Nanobody recognition of an HTH HARE-type domain-containing protein

The target is an HTH HARE-type domain-containing protein from Actinomycetes.

Target sequence: MSAPDLNPNPDPNAAAAWMAARIEERGWLPQDLAVQHIAKHFGKDLTYTNESGNPAISRKVLAAFRQLTEGTVIWERGAKEWRRRPRDPAARQSD

Starting nanobody, numbered sequentially along the chain: EVQLVESGGGLVQPGGSLRLSCAASGRTDRIHQMAWFRQAPGQEREFVAGIALISGRILYADSVRGRFTNSRDNSKNTLYLQMNSLRAEDTAVYYCAAARRVILRETIRRSDMDYWGQGTLVTVSS

Computed backbone of the complex, before any changes:
């Protein structure tokens, strides 16, 4: 059982850091796994129910995550997951 | 503001070893990536090794994999590069670098780094 739902000071930056660490460790992060983990371990206030009736990660968490990882992660729409951005074969070492 | 200070460079024979250190100070709570780069005379600065500060994940350039070991102390303020089996082509100024972003790409580019040290010279020569 994670920290109780009684987290009076939810921290979007901590949730975003967890998302980044998960991708660092595993290479990918499914959205549904992320939203469940964030609600359970960081607080339900960092999630919401979207217009389709599905759990979603709050905009504050996603903004912190994008800022933390900008340009280095990709969203895979079909799999609904974030992944490490693949190596760019044309990248110059001096870039 | 973050300041990075490298040390440990010097002259060493081929096959020898050196250990570089990078001490970070200032607003180190704002950095999430550290890395070593090197620049040989007349060459572009190139990535050597990196460490993600959230997870501890370590990444190496192919040219140094198996010979260099990147690590940090528990305080997260000092980055080390243990360089073994040194070769003449490892001769370069080695720079410590840090970034505010977590670099999740499989490659770390010079343009990803926000802060740079002044460098420490490593010379590998007979």

Every structure here, and every gain, loss or lack of effect, is a computed estimate rather than a measurement.

Step 1. The replacement R105D, in the nanobody's CDR3, is predicted to diminish binding. It trades a long, positively charged side chain for a short, negative one. Neither the starting design nor the variant settles into a reliable position on the target, so the decline cannot be traced to a contact. The starting sequence remains the working design.

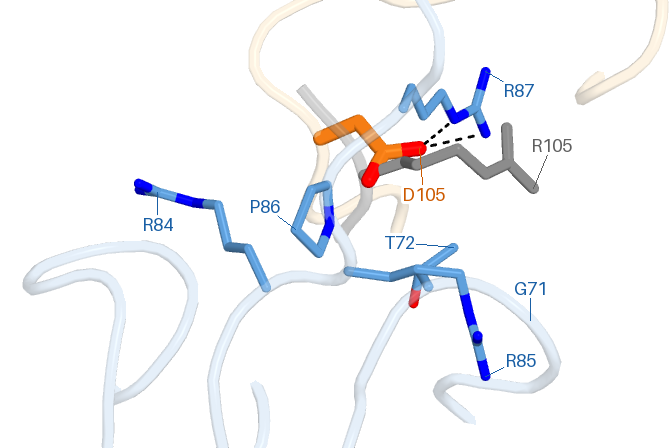
R105D near target G71, T72 and R84 to R87, with the old side chain in gray, the new one in orange and target residues in blue. Dashes in these pictures mark polar contacts in a single prediction; the description keeps to bonds found in a majority of the models.

Step 2. With I54V in CDR2 added to R105D, computed binding goes down relative to the starting design. Valine keeps the branched, nonpolar character of isoleucine but is a carbon shorter. The binding geometry is still uncertain, and since R105D is unfavorable alone, little can be concluded about position 54. Neither replacement is kept.

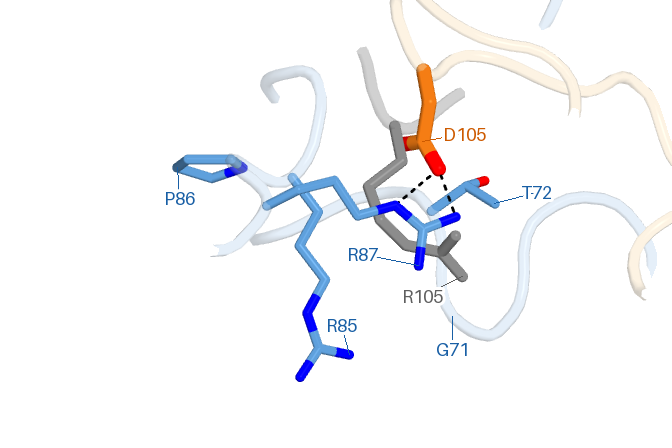
R105D with target G71, T72, R85, P86 and R87.

Step 3. I103L, in CDR3, is computed to be unfavorable. Leucine has the same size as isoleucine, but its branch lies farther from the backbone. Shape may therefore matter here, although the complex is too poorly defined to show how. The working design keeps I103.

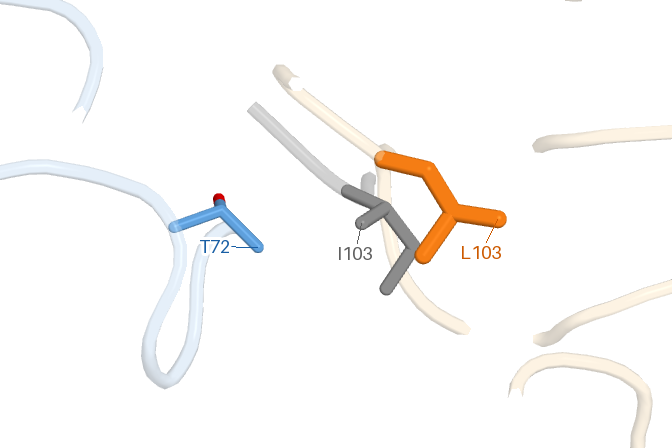
I103L beside target T72.

Step 4. The CDR2 replacement A52Y is predicted to boost binding greatly. The nanobody now adopts a well-defined position, with Y52 lying against E24 on a target helix. Glutamate has nonpolar methylene groups beneath its charged tip, and a tyrosine ring can cover these while tolerating polar surroundings. That reach, which alanine lacks, plausibly helps anchor the complex. The Y52 variant becomes the working design.

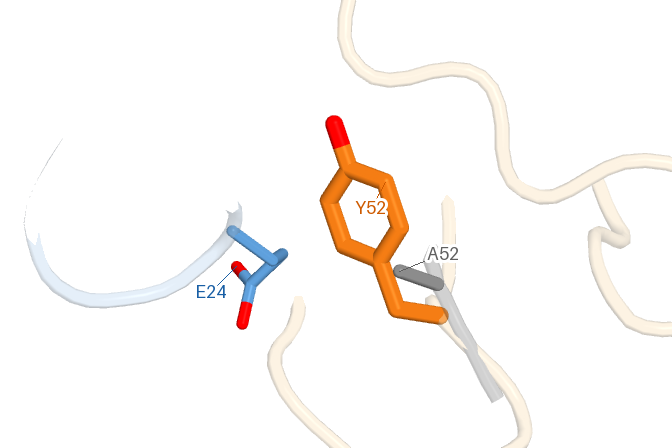
A52Y beside target E24.

Step 5. When Y52R is tried, the modelled interface deteriorates sharply. The ring's contact with target E24 is gone, and the nanobody can no longer be placed with confidence. Arginine might seem a natural partner for glutamate, but opposite charge is evidently not enough. Its flexible chain may be a poor substitute for a rigid, flat surface. Y52 stays.

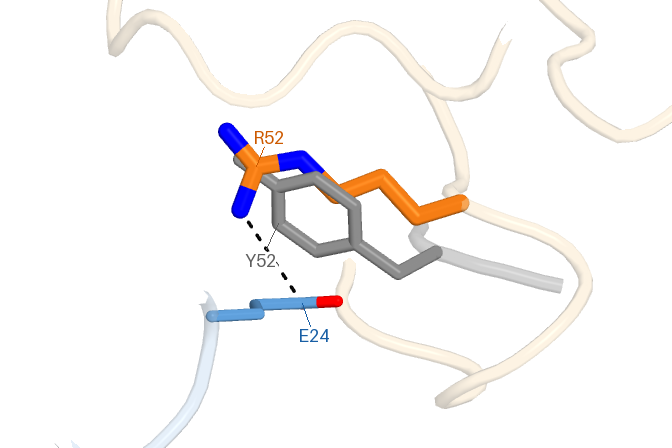
Y52R beside target E24.

Step 6. S55T in CDR2 and I108L in CDR3 together leave computed binding essentially unchanged. T55 preserves the serine's hydrogen bond to target E24 and, with its extra methyl group, also touches A21 and E25. Position 108 makes no lasting contact as either residue. Elsewhere, the backbone hydrogen bonds from nanobody R105 to target T72 and from nanobody E106 to target R85 disappear, as does the contact of E106 with target P86. Gains in CDR2 may be offset by losses in CDR3, and the pair is not adopted.

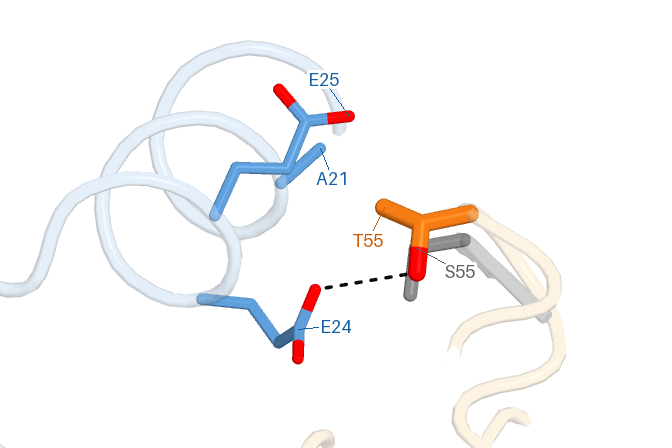
S55T with target A21, E24 and E25.

Step 7. Y52N makes the modelled interaction much weaker. As with arginine, the complex loses its defined geometry. Asparagine can form hydrogen bonds, but it is shorter than tyrosine and offers little surface to lay against target E24. This supports the inference that the ring supplies more than a polar group, and the working design retains it.

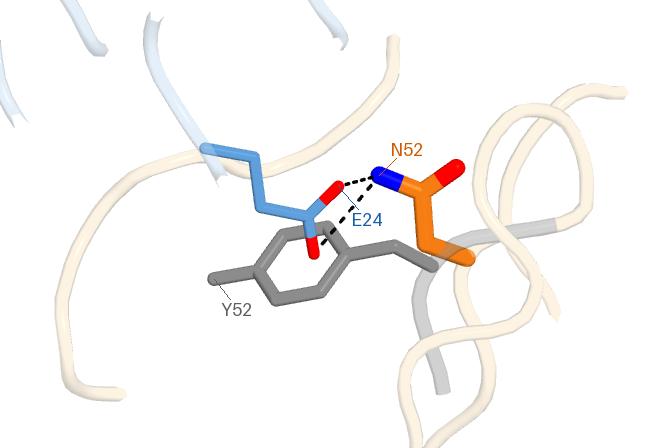
Y52N beside target E24.

Step 8. The CDR3 pair L104M and R110E is predicted to diminish binding. L104 nestles among target A20, I23, E24, T69, T72 and V73, a largely nonpolar site. Methionine keeps most of these neighbors and the backbone hydrogen bond to T72, but leaves T69 and reaches R84. R110 only grazes target D95, and E110 has no steady partner. Nanobody I54 gains contact with target A21, while R105 and E106 lose their backbone bonds to target T72 and R85. Unbranched methionine may fit less snugly, or the new negative charge may be unwelcome near D95. The effects cannot be separated, and both replacements are dropped.

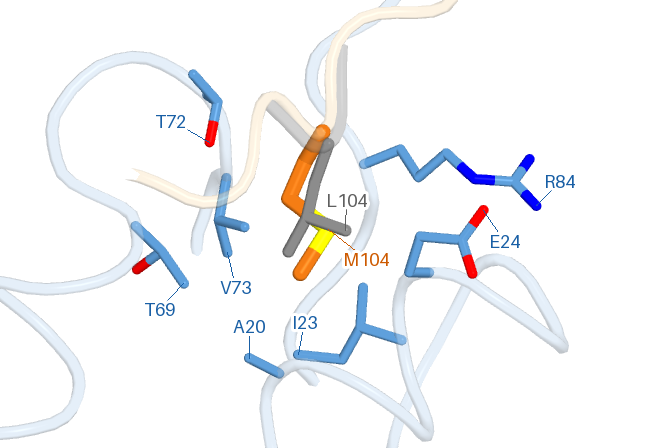
L104M among target A20, I23, E24, T69, T72, V73 and R84.

Step 9. With H32Y in CDR1 and S55T in CDR2, the modelled interface improves. Tyrosine rests against target L68 as histidine does, but its larger ring may suit the leucine better. T55 again adds contact with target A21 and E25 while holding the hydrogen bond to E24, this time without the CDR3 losses of step 6. Neither replacement is tested alone, so the credit belongs to the pair. Both enter the working design.

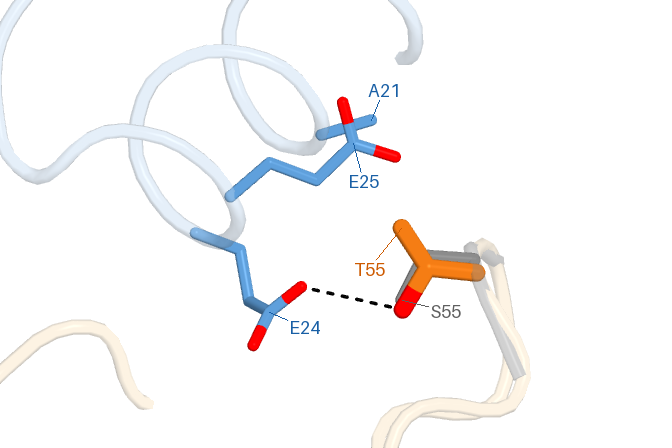
S55T with target A21, E24 and E25.

Step 10. V102F, in CDR3, is computed to be strongly unfavorable. Valine sits between target A20 and L68, and its backbone forms hydrogen bonds with L68 and T72. Phenylalanine extends to A21 and E24, but the bond to T72 is lost and the nanobody shifts. Its Y32 now meets target A17, and its R101 exchanges a hydrogen bond to the backbone of target E70 for a salt bridge with that residue. Meanwhile nanobody I54 leaves target A17, and nanobody I103 leaves target T72. The ring appears too bulky for this spot, gaining contacts at the expense of the overall fit. V102 is retained.

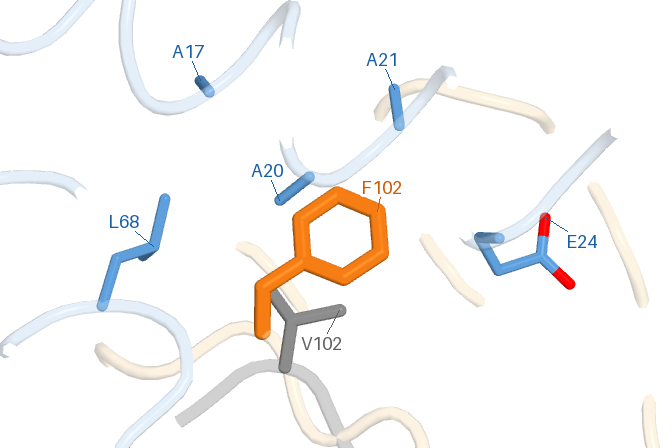
V102F with target A17, A20, A21, E24 and L68.

Step 11. Combining L104F with R105D sends computed binding far down. In the working design, L104 fills its nonpolar site, while R105 lies along target R85 and forms hydrogen bonds to the backbone of G71 and T72. The variant has no dependable binding position. Crowding at 104 and charge reversal at 105 are both possible causes, which this step cannot distinguish. Neither is carried forward.

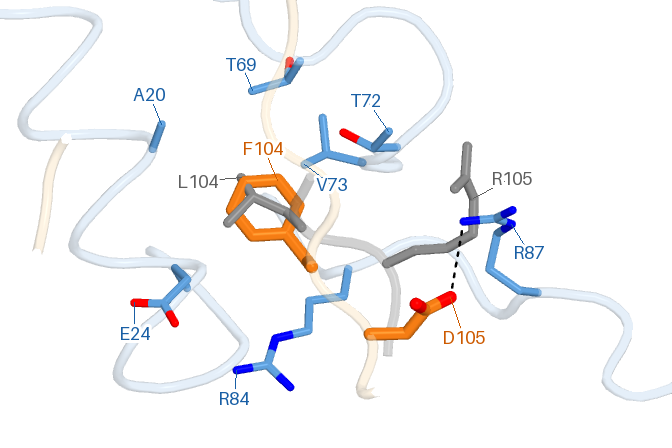
L104F and R105D with target A20, E24, T69, T72, V73, R84 and R87.

Step 12. T107E, in CDR3, makes the modelled interaction stronger. Threonine already touches R87 in a target loop, and glutamate keeps that contact while adding a salt bridge. Its length and negative charge suit the exposed arginine, and the gain probably comes from adding this attraction without disturbing other contacts. E107 joins the working design.

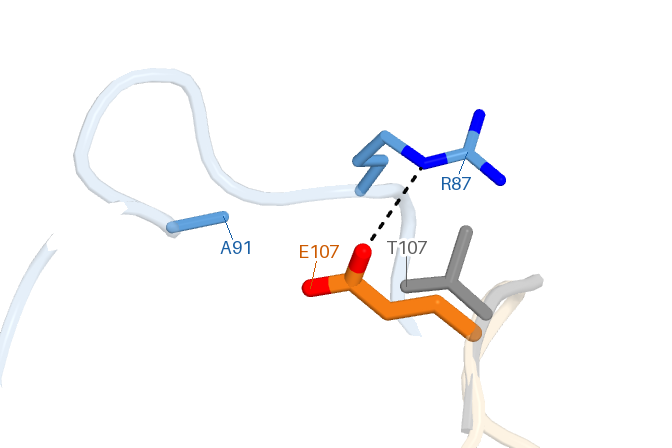
T107E with target R87 and A91.

Step 13. For Y52S in CDR2 with R110A in CDR3, computed binding goes down. Serine forms a hydrogen bond to target E24 in place of the ring contact, and alanine gives up the faint touch on target D95. The complex stays defined, so tyrosine is not indispensable for positioning in this background. However, nanobody R57 loses its salt bridge to E24, V102 leaves target A20, and I54 moves from target A17 to A21. New contacts from nanobody F47 and L59 to target Q93 and S94 do not compensate. Steps 5 and 7 make the missing ring a likely cause, though R110A may contribute. The working design is unchanged.

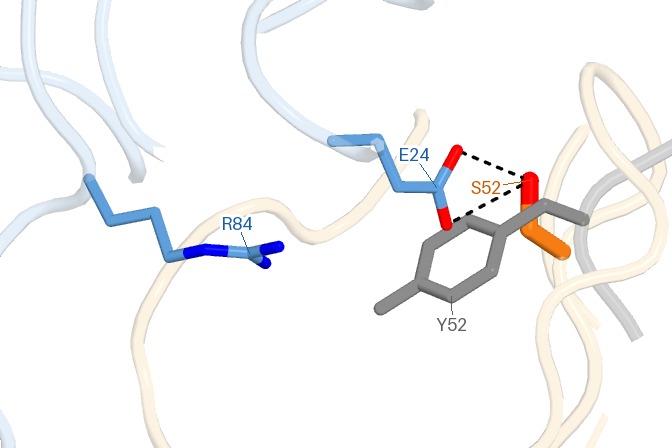
Y52S with target E24 and R84.

Step 14. R105D, tried alone on the present working design, is predicted to diminish binding severely. Aspartate forms salt bridges with target R85 and R87, and nanobody E107 gains one with target R92. Yet position 105 loses its hydrogen bonds to the backbone of target G71 and T72. Nanobody V102 also parts from target A20, and E106 loses its bond to the backbone of target R87. The hydrogen bonds that align CDR3 seem to be worth more than additional surface charge pairs. R105 stays.

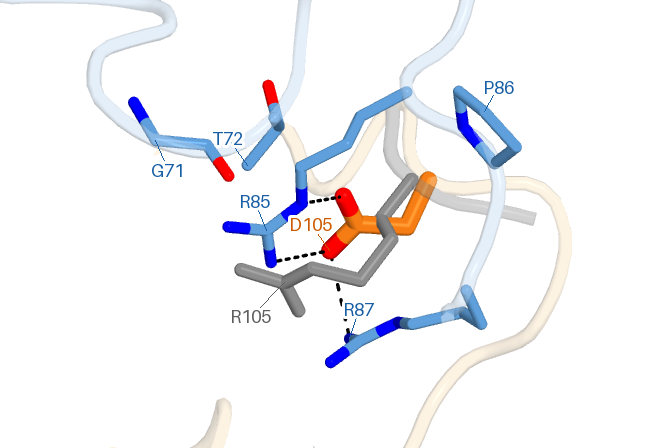
R105D with target G71, T72, R85, P86 and R87.

Step 15. L104F and R105D are paired again, now alongside E107, and the modelled interface deteriorates markedly. As in step 11, no reliable arrangement survives to hold position 104 in its site or position 105 against target G71 and T72. R105D alone leaves a defined complex, which suggests that phenylalanine adds a disruption of its own. The pair is discarded.

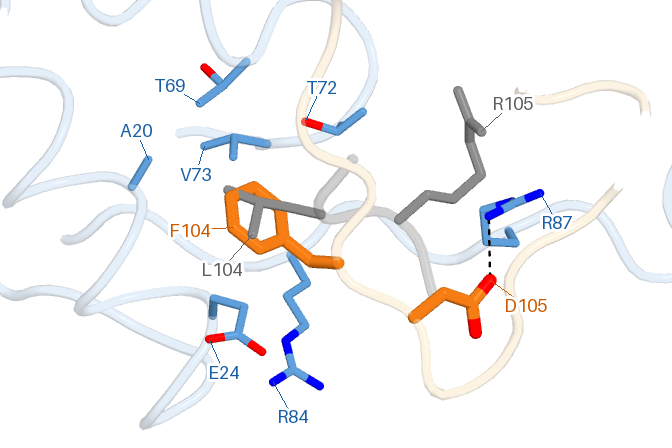
L104F and R105D with target A20, E24, T69, T72, V73, R84 and R87.

Step 16. With L104F alone, the modelled interaction gets far weaker. Even with R105 intact, the nanobody's position becomes uncertain, so this replacement is sufficient to unsettle the complex. The site formed by target A20, I23, E24, T69, T72 and V73 probably cannot accommodate a wide, rigid ring. L104 is kept.

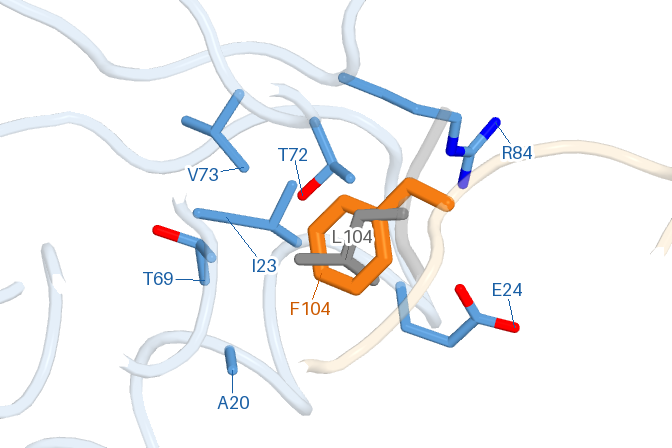
L104F among target A20, I23, E24, T69, T72, V73 and R84.

The best design overall is the one reached in step 12, carrying H32Y, A52Y, S55T and T107E. It has a confidently modelled interface and is predicted to bind far better than the starting nanobody.

Final sequence: EVQLVESGGGLVQPGGSLRLSCAASGRTDRIYQMAWFRQAPGQEREFVAGIYLITGRILYADSVRGRFTNSRDNSKNTLYLQMNSLRAEDTAVYYCAAARRVILREEIRRSDMDYWGQGTLVTVSS

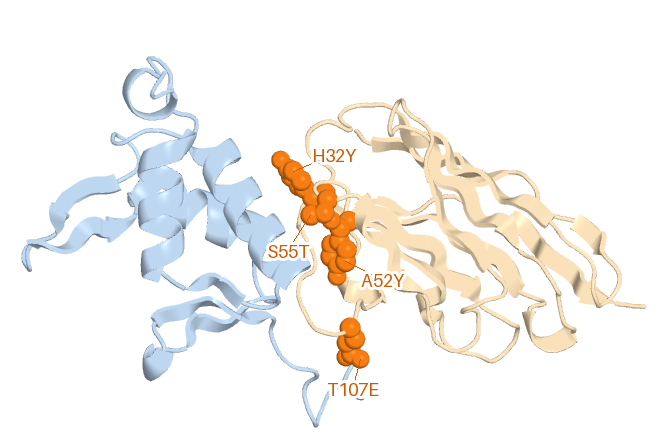
The final complex, with the target in pale blue, the nanobody in pale orange and the side chains that differ from the start as orange spheres.

For this target, the predictions favor a CDR3 that combines close nonpolar fit with backbone hydrogen bonding. That means a compact valine at nanobody position 102, between target A20 and L68, and leucine at 104, in the site around I23, T69 and V73. Arginine is preferred at 105, where it bonds to the backbone of target G71 and T72, and glutamate at 107, opposite target R87. Nanobody R101, I103 and E106 support this stretch through target E70, T72 and R84 to R87.

In CDR2, the predictions favor tyrosine at 52 against target E24, which also engages nanobody T55 and R57. Threonine at 55 is favored in combination with tyrosine at 32, the CDR1 residue that meets target L68.

The replacements to avoid, by the same estimates, are phenylalanine at 102 or 104, aspartate at 105, and arginine or asparagine at 52. Extra contacts and complementary charges appear to help only when they leave the existing fit and the backbone bonds of CDR3 in place.